Q: An arginine with acidic neighbours is an unusual thing for a binder to meet. On arsenate reductase ArsC from Myxococcus, one sits in the patch a nanobody is modelled to cover. The two chains, each numbered straight through as shown, are these.
Target, ArsC: MKTVIFAGEGVAGVAQLAAACFGALADPQKAQAIVAGTKAADNYHPLVAAALREMEVEKTDGKVVVLTPELAKSAAHIVTSVGSSVAKGIQGPQRVEWPPMDSPEDKKSFQEVEPIRDAIAALVSGFVEENGWGRPT
Starting nanobody: QVQLQESGGGLVQPGGSLRLSCAASGFTLNKYFMRWYRQAPGEEREFVAFIIGANGVTNYADSVKGRFTISRDNGKNTLYLQMNSLKPEDTAVYFCVAAGPYEGPSWGQGTQVTVSS
The arginine is the target's Arg117, beside Asp118 and close to Glu114. What does the starting nanobody do there?

A: Its Arg35, in CDR1, forms a salt bridge with the target's Asp118 but also sits near Arg117, where like charges repel. Around that, binder Phe33, Phe50 and Ile52 cover a greasy area including the target's Leu25, Met55 and Ala121, while binder Asn59 hydrogen-bonds to the backbone of Met55 and Glu56. Every gain, loss or neutral result discussed here is a computed estimate, not a measurement.

Q: Round 1 takes that central residue. The mutation is Arg35His, replacing the side chain that pairs with Asp118 and crowds Arg117. What is the expected affinity change?

A: A decrease, and a large one. The model finds no dependable placement for the variant, so His35 has no contacts to report. Histidine is shorter and mostly uncharged at neutral pH, so a weakened pairing with Asp118 is a plausible reason. The running best is still the starting design.

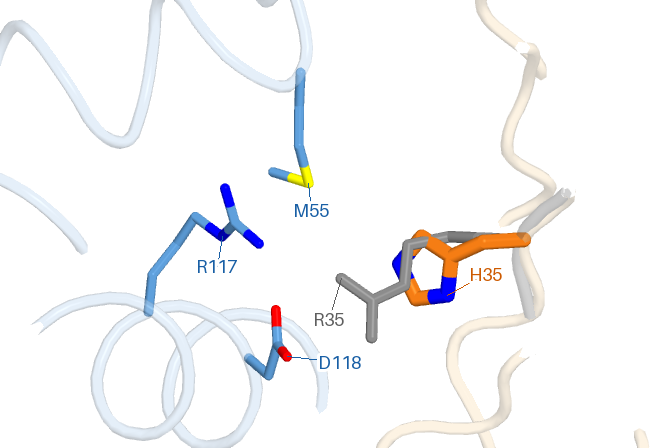
Arg35His on the binder, laid onto the earlier pose, with the old side chain gray, the new one orange, and the target's Met55, Arg117 and Asp118 blue. These views use one predicted model apiece and draw its polar contacts as dashes; the text goes by what most predictions agree on, which may be fewer bonds.

Q: Round 2 makes two mutations, Phe33Leu and Arg35Gln. Phe33 rests against the target's Met55, Asp118 and Ala121; Arg35 has the contacts already described. What is the net effect on binding?

A: A large net loss is predicted, again without a trustworthy pose. Glutamine is polar but uncharged, so it can't replace the salt bridge to Asp118, which may contribute. Leu33's share can't be separated. Neither mutation is kept.

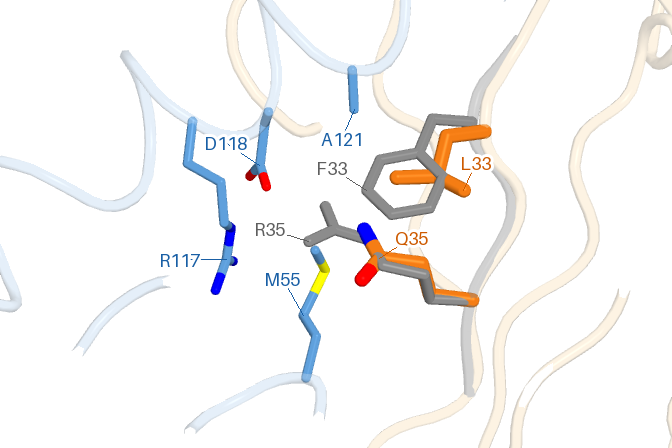
Phe33Leu and Arg35Gln on the binder, laid onto the earlier pose, near the target's Met55, Arg117, Asp118 and Ala121.

Q: Round 3 pairs Phe33Ile with Asn59Asp. Phe33 is as before, and Asn59 hydrogen-bonds through its side chain to the backbone of the target's Met55 and Glu56. If the binder carried both, would its binding get stronger?

A: No, it would weaken greatly, by prediction. The interface can't be modelled with confidence, so there are no new contacts to read. Asp59 would bring negative charge near the target's Glu56, a possible cause, but Ile33 changed too. Phe33 and Asn59 both stay.

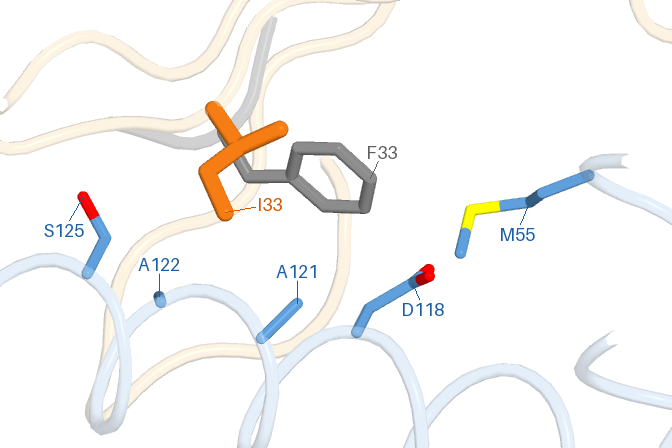
Phe33Ile on the binder, laid onto the earlier pose, near the target's Met55, Asp118 and Ala121.

Q: Round 4 is Phe33Met alone, at the residue touching Met55, Asp118 and Ala121. Does the variant lose or gain affinity relative to the running best?

A: It is predicted to gain affinity, clearly. Met33 still touches Met55 and Asp118 but lets go of Ala121. Nearby, binder Arg35 adds a salt bridge with the target's Glu114, and binder Phe50 reaches Leu25. Methionine is slimmer and more flexible than phenylalanine, which may let its neighbours settle better. Met33 joins the running best.

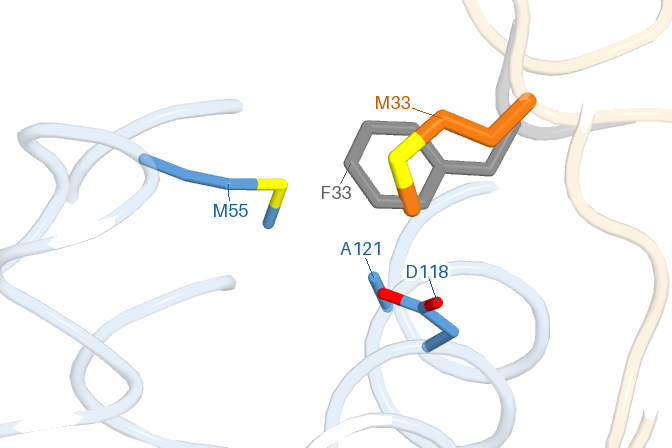
Phe33Met on the binder, beside the target's Met55, Asp118 and Ala121.

Q: Round 5 is Phe50Val, in CDR2. Phe50 now lies against the target's Leu25, Met55 and Val57. In which direction does binding move?

A: Sharply downward, according to the model, which no longer commits to a pose. Valine is also greasy but much smaller, so it probably leaves part of that hydrophobic surface uncovered. Phe50 stays.

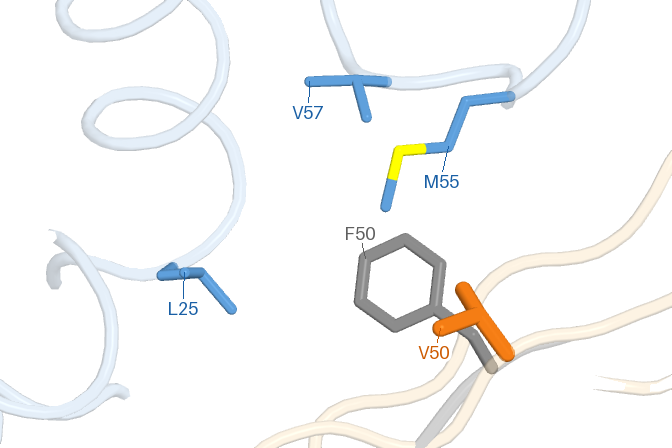
Phe50Val on the binder, beside the target's Leu25, Met55 and Val57.

Q: Round 6 moves to CDR3 with Pro101Tyr and Tyr102Phe. Pro101 touches the target's Ala122, and Tyr102 touches Ala119. What is the expected affinity change?

A: A large decrease. No reliable arrangement emerges, so the contacts offer no explanation. Tyr101 is far bulkier than proline and could be hard to fit, but Phe102 arrives with it and the two can't be told apart. The running best keeps Pro101 and Tyr102.

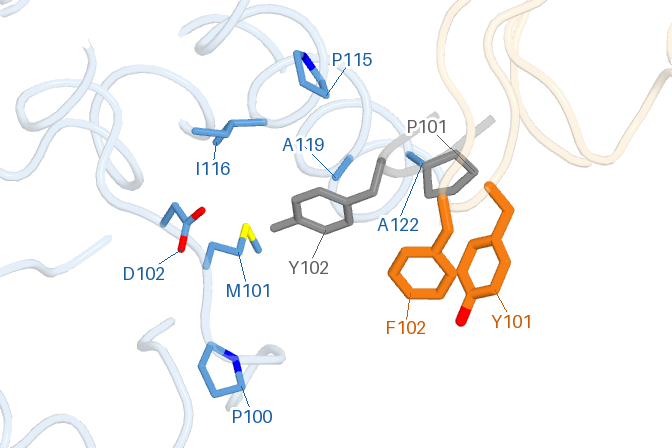
Pro101Tyr and Tyr102Phe on the binder, laid onto the earlier pose, near the target's Ala119 and Ala122.

Q: Round 7 is Ile52Leu. Ile52 sits against the target's Leu25, Ala121 and Ser125. What does the change do to binding overall?

A: A net loss is predicted, plain but not drastic. Leu52 touches the same three residues. The losses lie elsewhere: binder Phe47 leaves Glu56, binder Phe50 leaves Leu25, and binder Asp62 loses a salt bridge with the target's Lys59. Leucine is the same size but branches differently, which may disturb its neighbours. Ile52 remains.

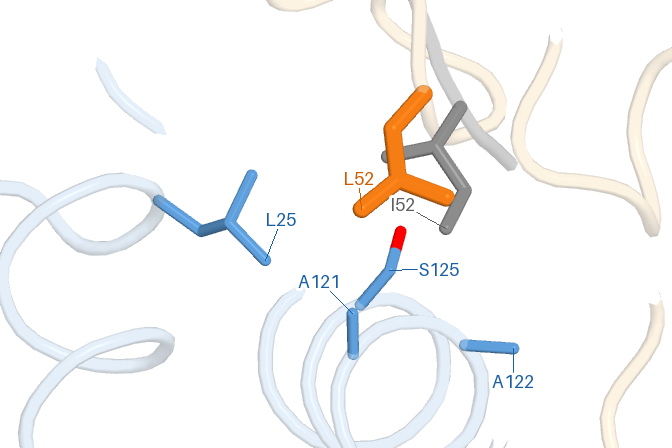
Ile52Leu on the binder, beside the target's Leu25, Ala121, Ala122 and Ser125.

Q: Round 8 combines Phe50Tyr with Ala99Lys. Phe50 covers Leu25, Met55 and Val57; Ala99 only grazes Asp118. Would these make binding stronger?

A: No, the prediction is weaker binding. The nanobody takes up a different pose, in which Tyr50 touches Ala122 and hydrogen-bonds to its backbone, and Lys99 lies against Leu25. Tyr50 no longer covers its three greasy partners, a likely cost, though either mutation could have prompted the move. Both are dropped.

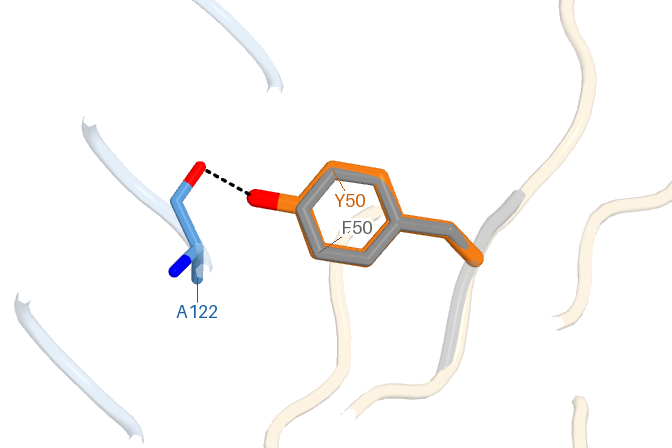
Phe50Tyr on the binder, with the old binder laid onto the new pose, beside the target's Ala122.

Q: Round 9 pairs Ala54Pro with Pro105Ser. Ala54 lightly meets the target's Glu129, and Pro105 rests on Glu114. Does the variant gain or lose affinity?

A: Neither, by prediction. Pro54 makes fuller contact with Glu129, while Ser105 has only light contact with Pro115 and Asp118. The pose shifts, and binder Tyr37 trades its hydrogen bond with Glu54 for one with Glu114. Gains and losses may simply cancel. The running best is not replaced.

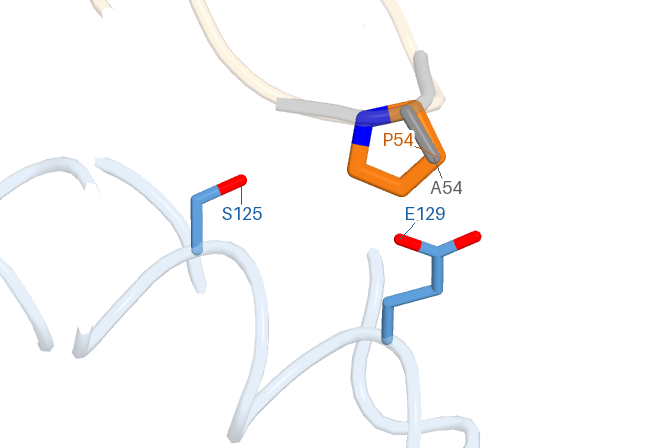
Ala54Pro on the binder, with the old binder laid onto the new pose, near the target's Ser125 and Glu129.

Q: Round 10 tries Ala54Pro again, now with Asn55Arg. Ala54 and Asn55 both touch Glu129. Which way does binding go?

A: No directional change is predicted. Arg55 forms a salt bridge with Glu129 and touches Gly134, and Pro54 packs against Glu129. Yet binder Met33 loses Asp118, and binder Phe50 loses Leu25. The new charge pairing may only offset those losses. Ala54 and Asn55 stay for now.

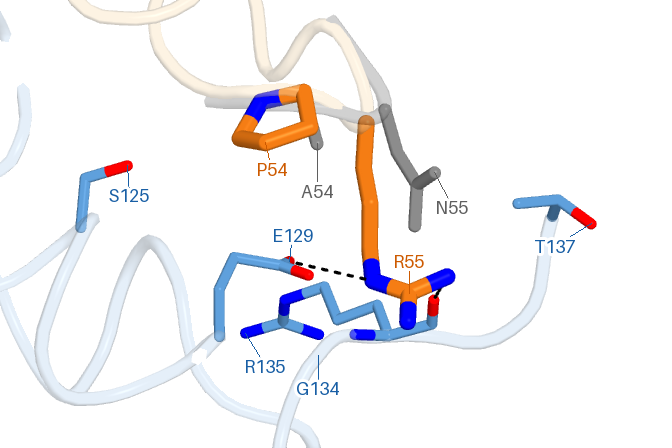
Ala54Pro and Asn55Arg on the binder, with the old binder laid onto the new pose, near the target's Glu129 and Gly134.

Q: Round 11 returns to the centre with Arg35Lys. Arg35 now bridges to both Glu114 and Asp118, touches Met55 and still sits near Arg117. What is the expected affinity change?

A: An increase, a clear one. Lys35 keeps both salt bridges, gives up Met55 and remains near Arg117. The pose shifts, and binder Asn59 now bonds to the backbone of Glu54. Lysine is slimmer than arginine with the same charge, so it may fit between the acids more easily. Lys35 is carried forward with Met33.

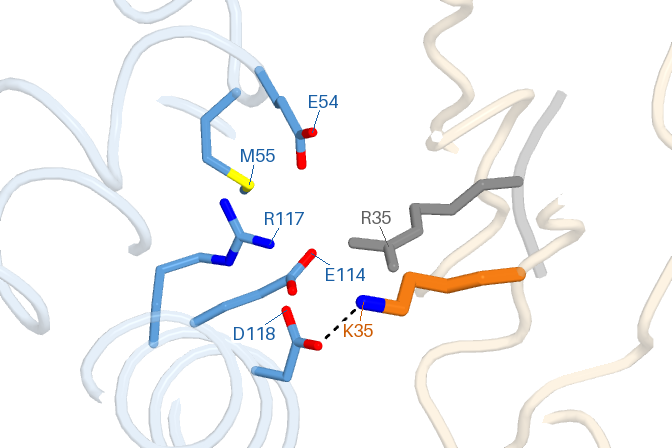
Arg35Lys on the binder, beside the target's Glu114, Arg117 and Asp118.

Q: Round 12 makes Ala54Leu and Pro105Leu. Ala54 touches Glu129 and hydrogen-bonds to it through its own backbone; Pro105 has no steady contact. What is the net effect?

A: A net loss in binding is predicted. Leu54 keeps both of Ala54's contacts, and Leu105 just brushes Asp118. The contacts don't explain the drop, though greasy side chains near acids gain little. Neither leucine is kept.

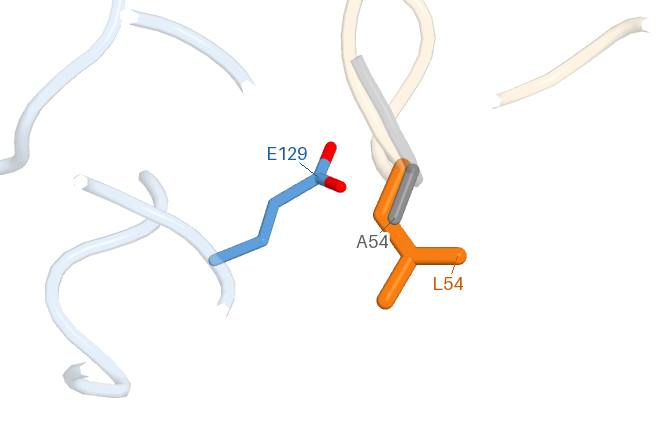
Ala54Leu on the binder, beside the target's Glu129.

Q: Round 13 is Ile52Val. Ile52 currently touches Ala121 and Ser125. Would valine there strengthen binding?

A: No, binding is expected to weaken. Val52 touches Leu25 but loses Ala121 and Ser125. Valine is one carbon shorter, which probably costs that reach. Ile52 stays again.

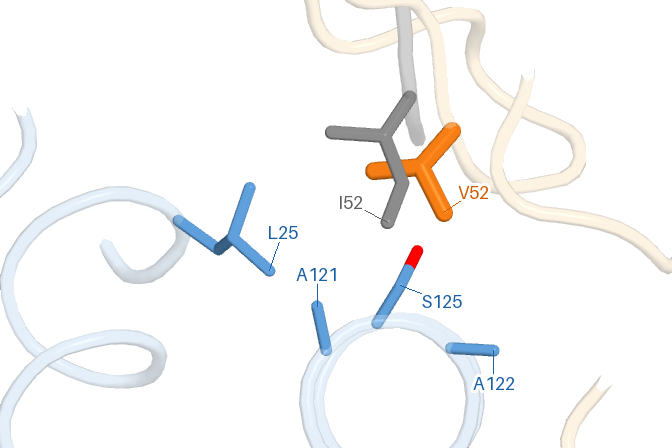
Ile52Val on the binder, beside the target's Leu25, Ala121 and Ser125.

Q: Round 14 joins Ala54Pro to Asn59Arg. Ala54 has its two contacts with Glu129; Asn59 bonds to the backbone of Glu54 and touches Glu56. Is affinity lost or gained?

A: Gained, by a clear margin in the model. Arg59 forms a salt bridge with Glu56, touches Met55 and hydrogen-bonds to its backbone. Pro54 touches Val128 and Glu129. Opposite charges at Arg59 and Glu56 are a likely contributor, but Ala54Pro was never tested alone. Both mutations enter the running best.

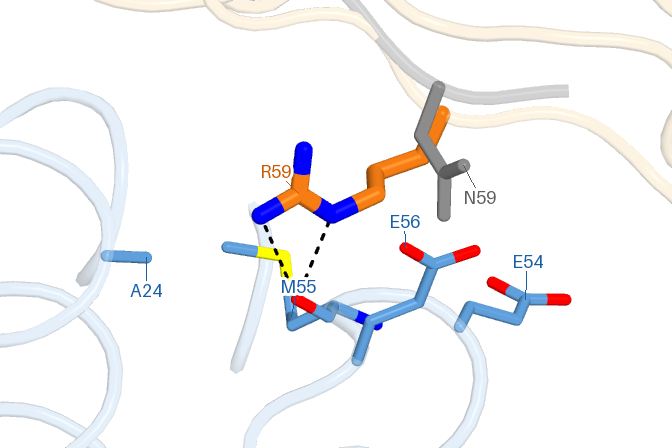
Asn59Arg on the binder, beside the target's Glu54, Met55 and Glu56.

Q: Round 15 is Val57Phe with Ala99Asn. The binder's Val57 touches Leu25, and Ala99 touches Asp118. In which direction does binding change?

A: Upward, a plain predicted improvement. Phe57 covers Ala24, Leu25 and the target's own Val57, while Asn99 still touches Asp118. The larger aromatic ring probably buries more greasy surface, though Asn99 may also help. Both are carried forward.

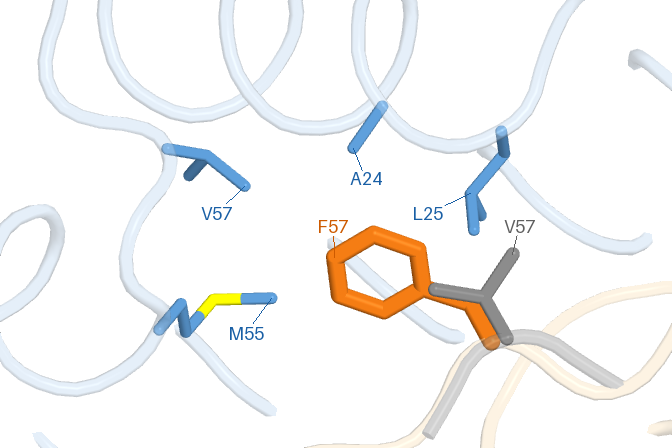
Val57Phe on the binder, beside the target's Ala24, Leu25 and Val57.

Q: Round 16 is Ile52Pro with Arg59Tyr. Ile52 touches Leu25, Ala121 and Ser125; Arg59 has its salt bridge with Glu56 and its contacts at Met55. What is the expected affinity change?

A: A large decrease, with no pose the model can stand behind. Tyr59 can't supply the positive charge that pairs with Glu56, and Pro52 is a rigid replacement for isoleucine. Either could be responsible. Both are rejected.

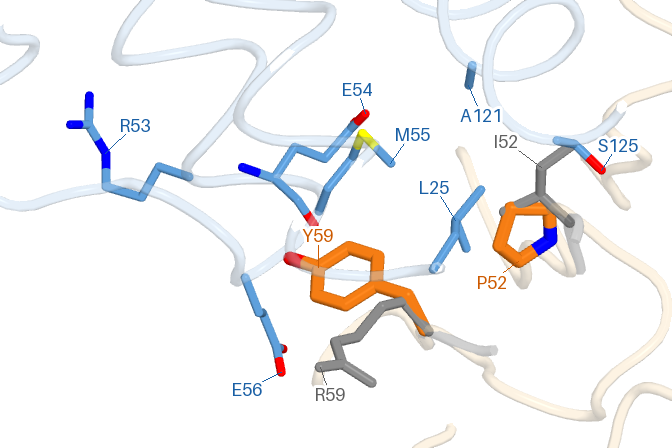
Ile52Pro and Arg59Tyr on the binder, laid onto the earlier pose, near the target's Leu25, Met55, Glu56 and Ser125.

Q: That is the last round. Which design stands, and what does this target want from a binder?

A: The running best from round 15 stands, with Phe33Met, Arg35Lys, Ala54Pro, Val57Phe, Asn59Arg and Ala99Asn. Its binding is predicted to be far stronger than the starting design's.
Final nanobody: QVQLQESGGGLVQPGGSLRLSCAASGFTLNKYMMKWYRQAPGEEREFVAFIIGPNGFTRYADSVKGRFTISRDNGKNTLYLQMNSLKPEDTAVYFCVANGPYEGPSWGQGTQVTVSS

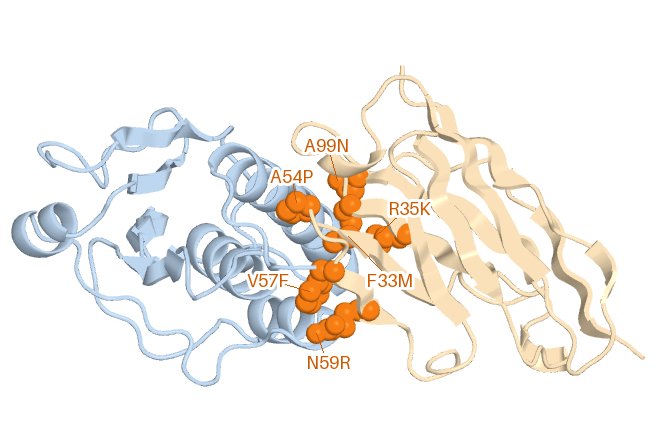
The whole final complex, with the target pale blue, the nanobody pale orange, and side chains that differ from the start as orange spheres.

Q: And the lessons, position by position?

A: The predictions favor a slim positive charge at binder position 35, between the target's Glu114 and Asp118: lysine beats arginine, and histidine fails. Position 33 favors methionine over phenylalanine; leucine and isoleucine failed only alongside other mutations.

The greasy area wants a close fit. Keep phenylalanine at 50, since valine fails and tyrosine did poorly in a pair. Keep isoleucine at 52, where even leucine and valine cost binding. Phenylalanine at 57 looks favorable over Leu25, though it came with Asn99.

At 59, arginine suits Glu56, though it arrived with Pro54; aspartate and tyrosine there belonged to failed pairs. Proline at 54 looks tolerable, while an added arginine at 55 brought no net gain. Avoid changing Pro101 and Tyr102 together, and be wary of leucines at 54 and 105. A new contact is worth having only if its neighbours keep theirs.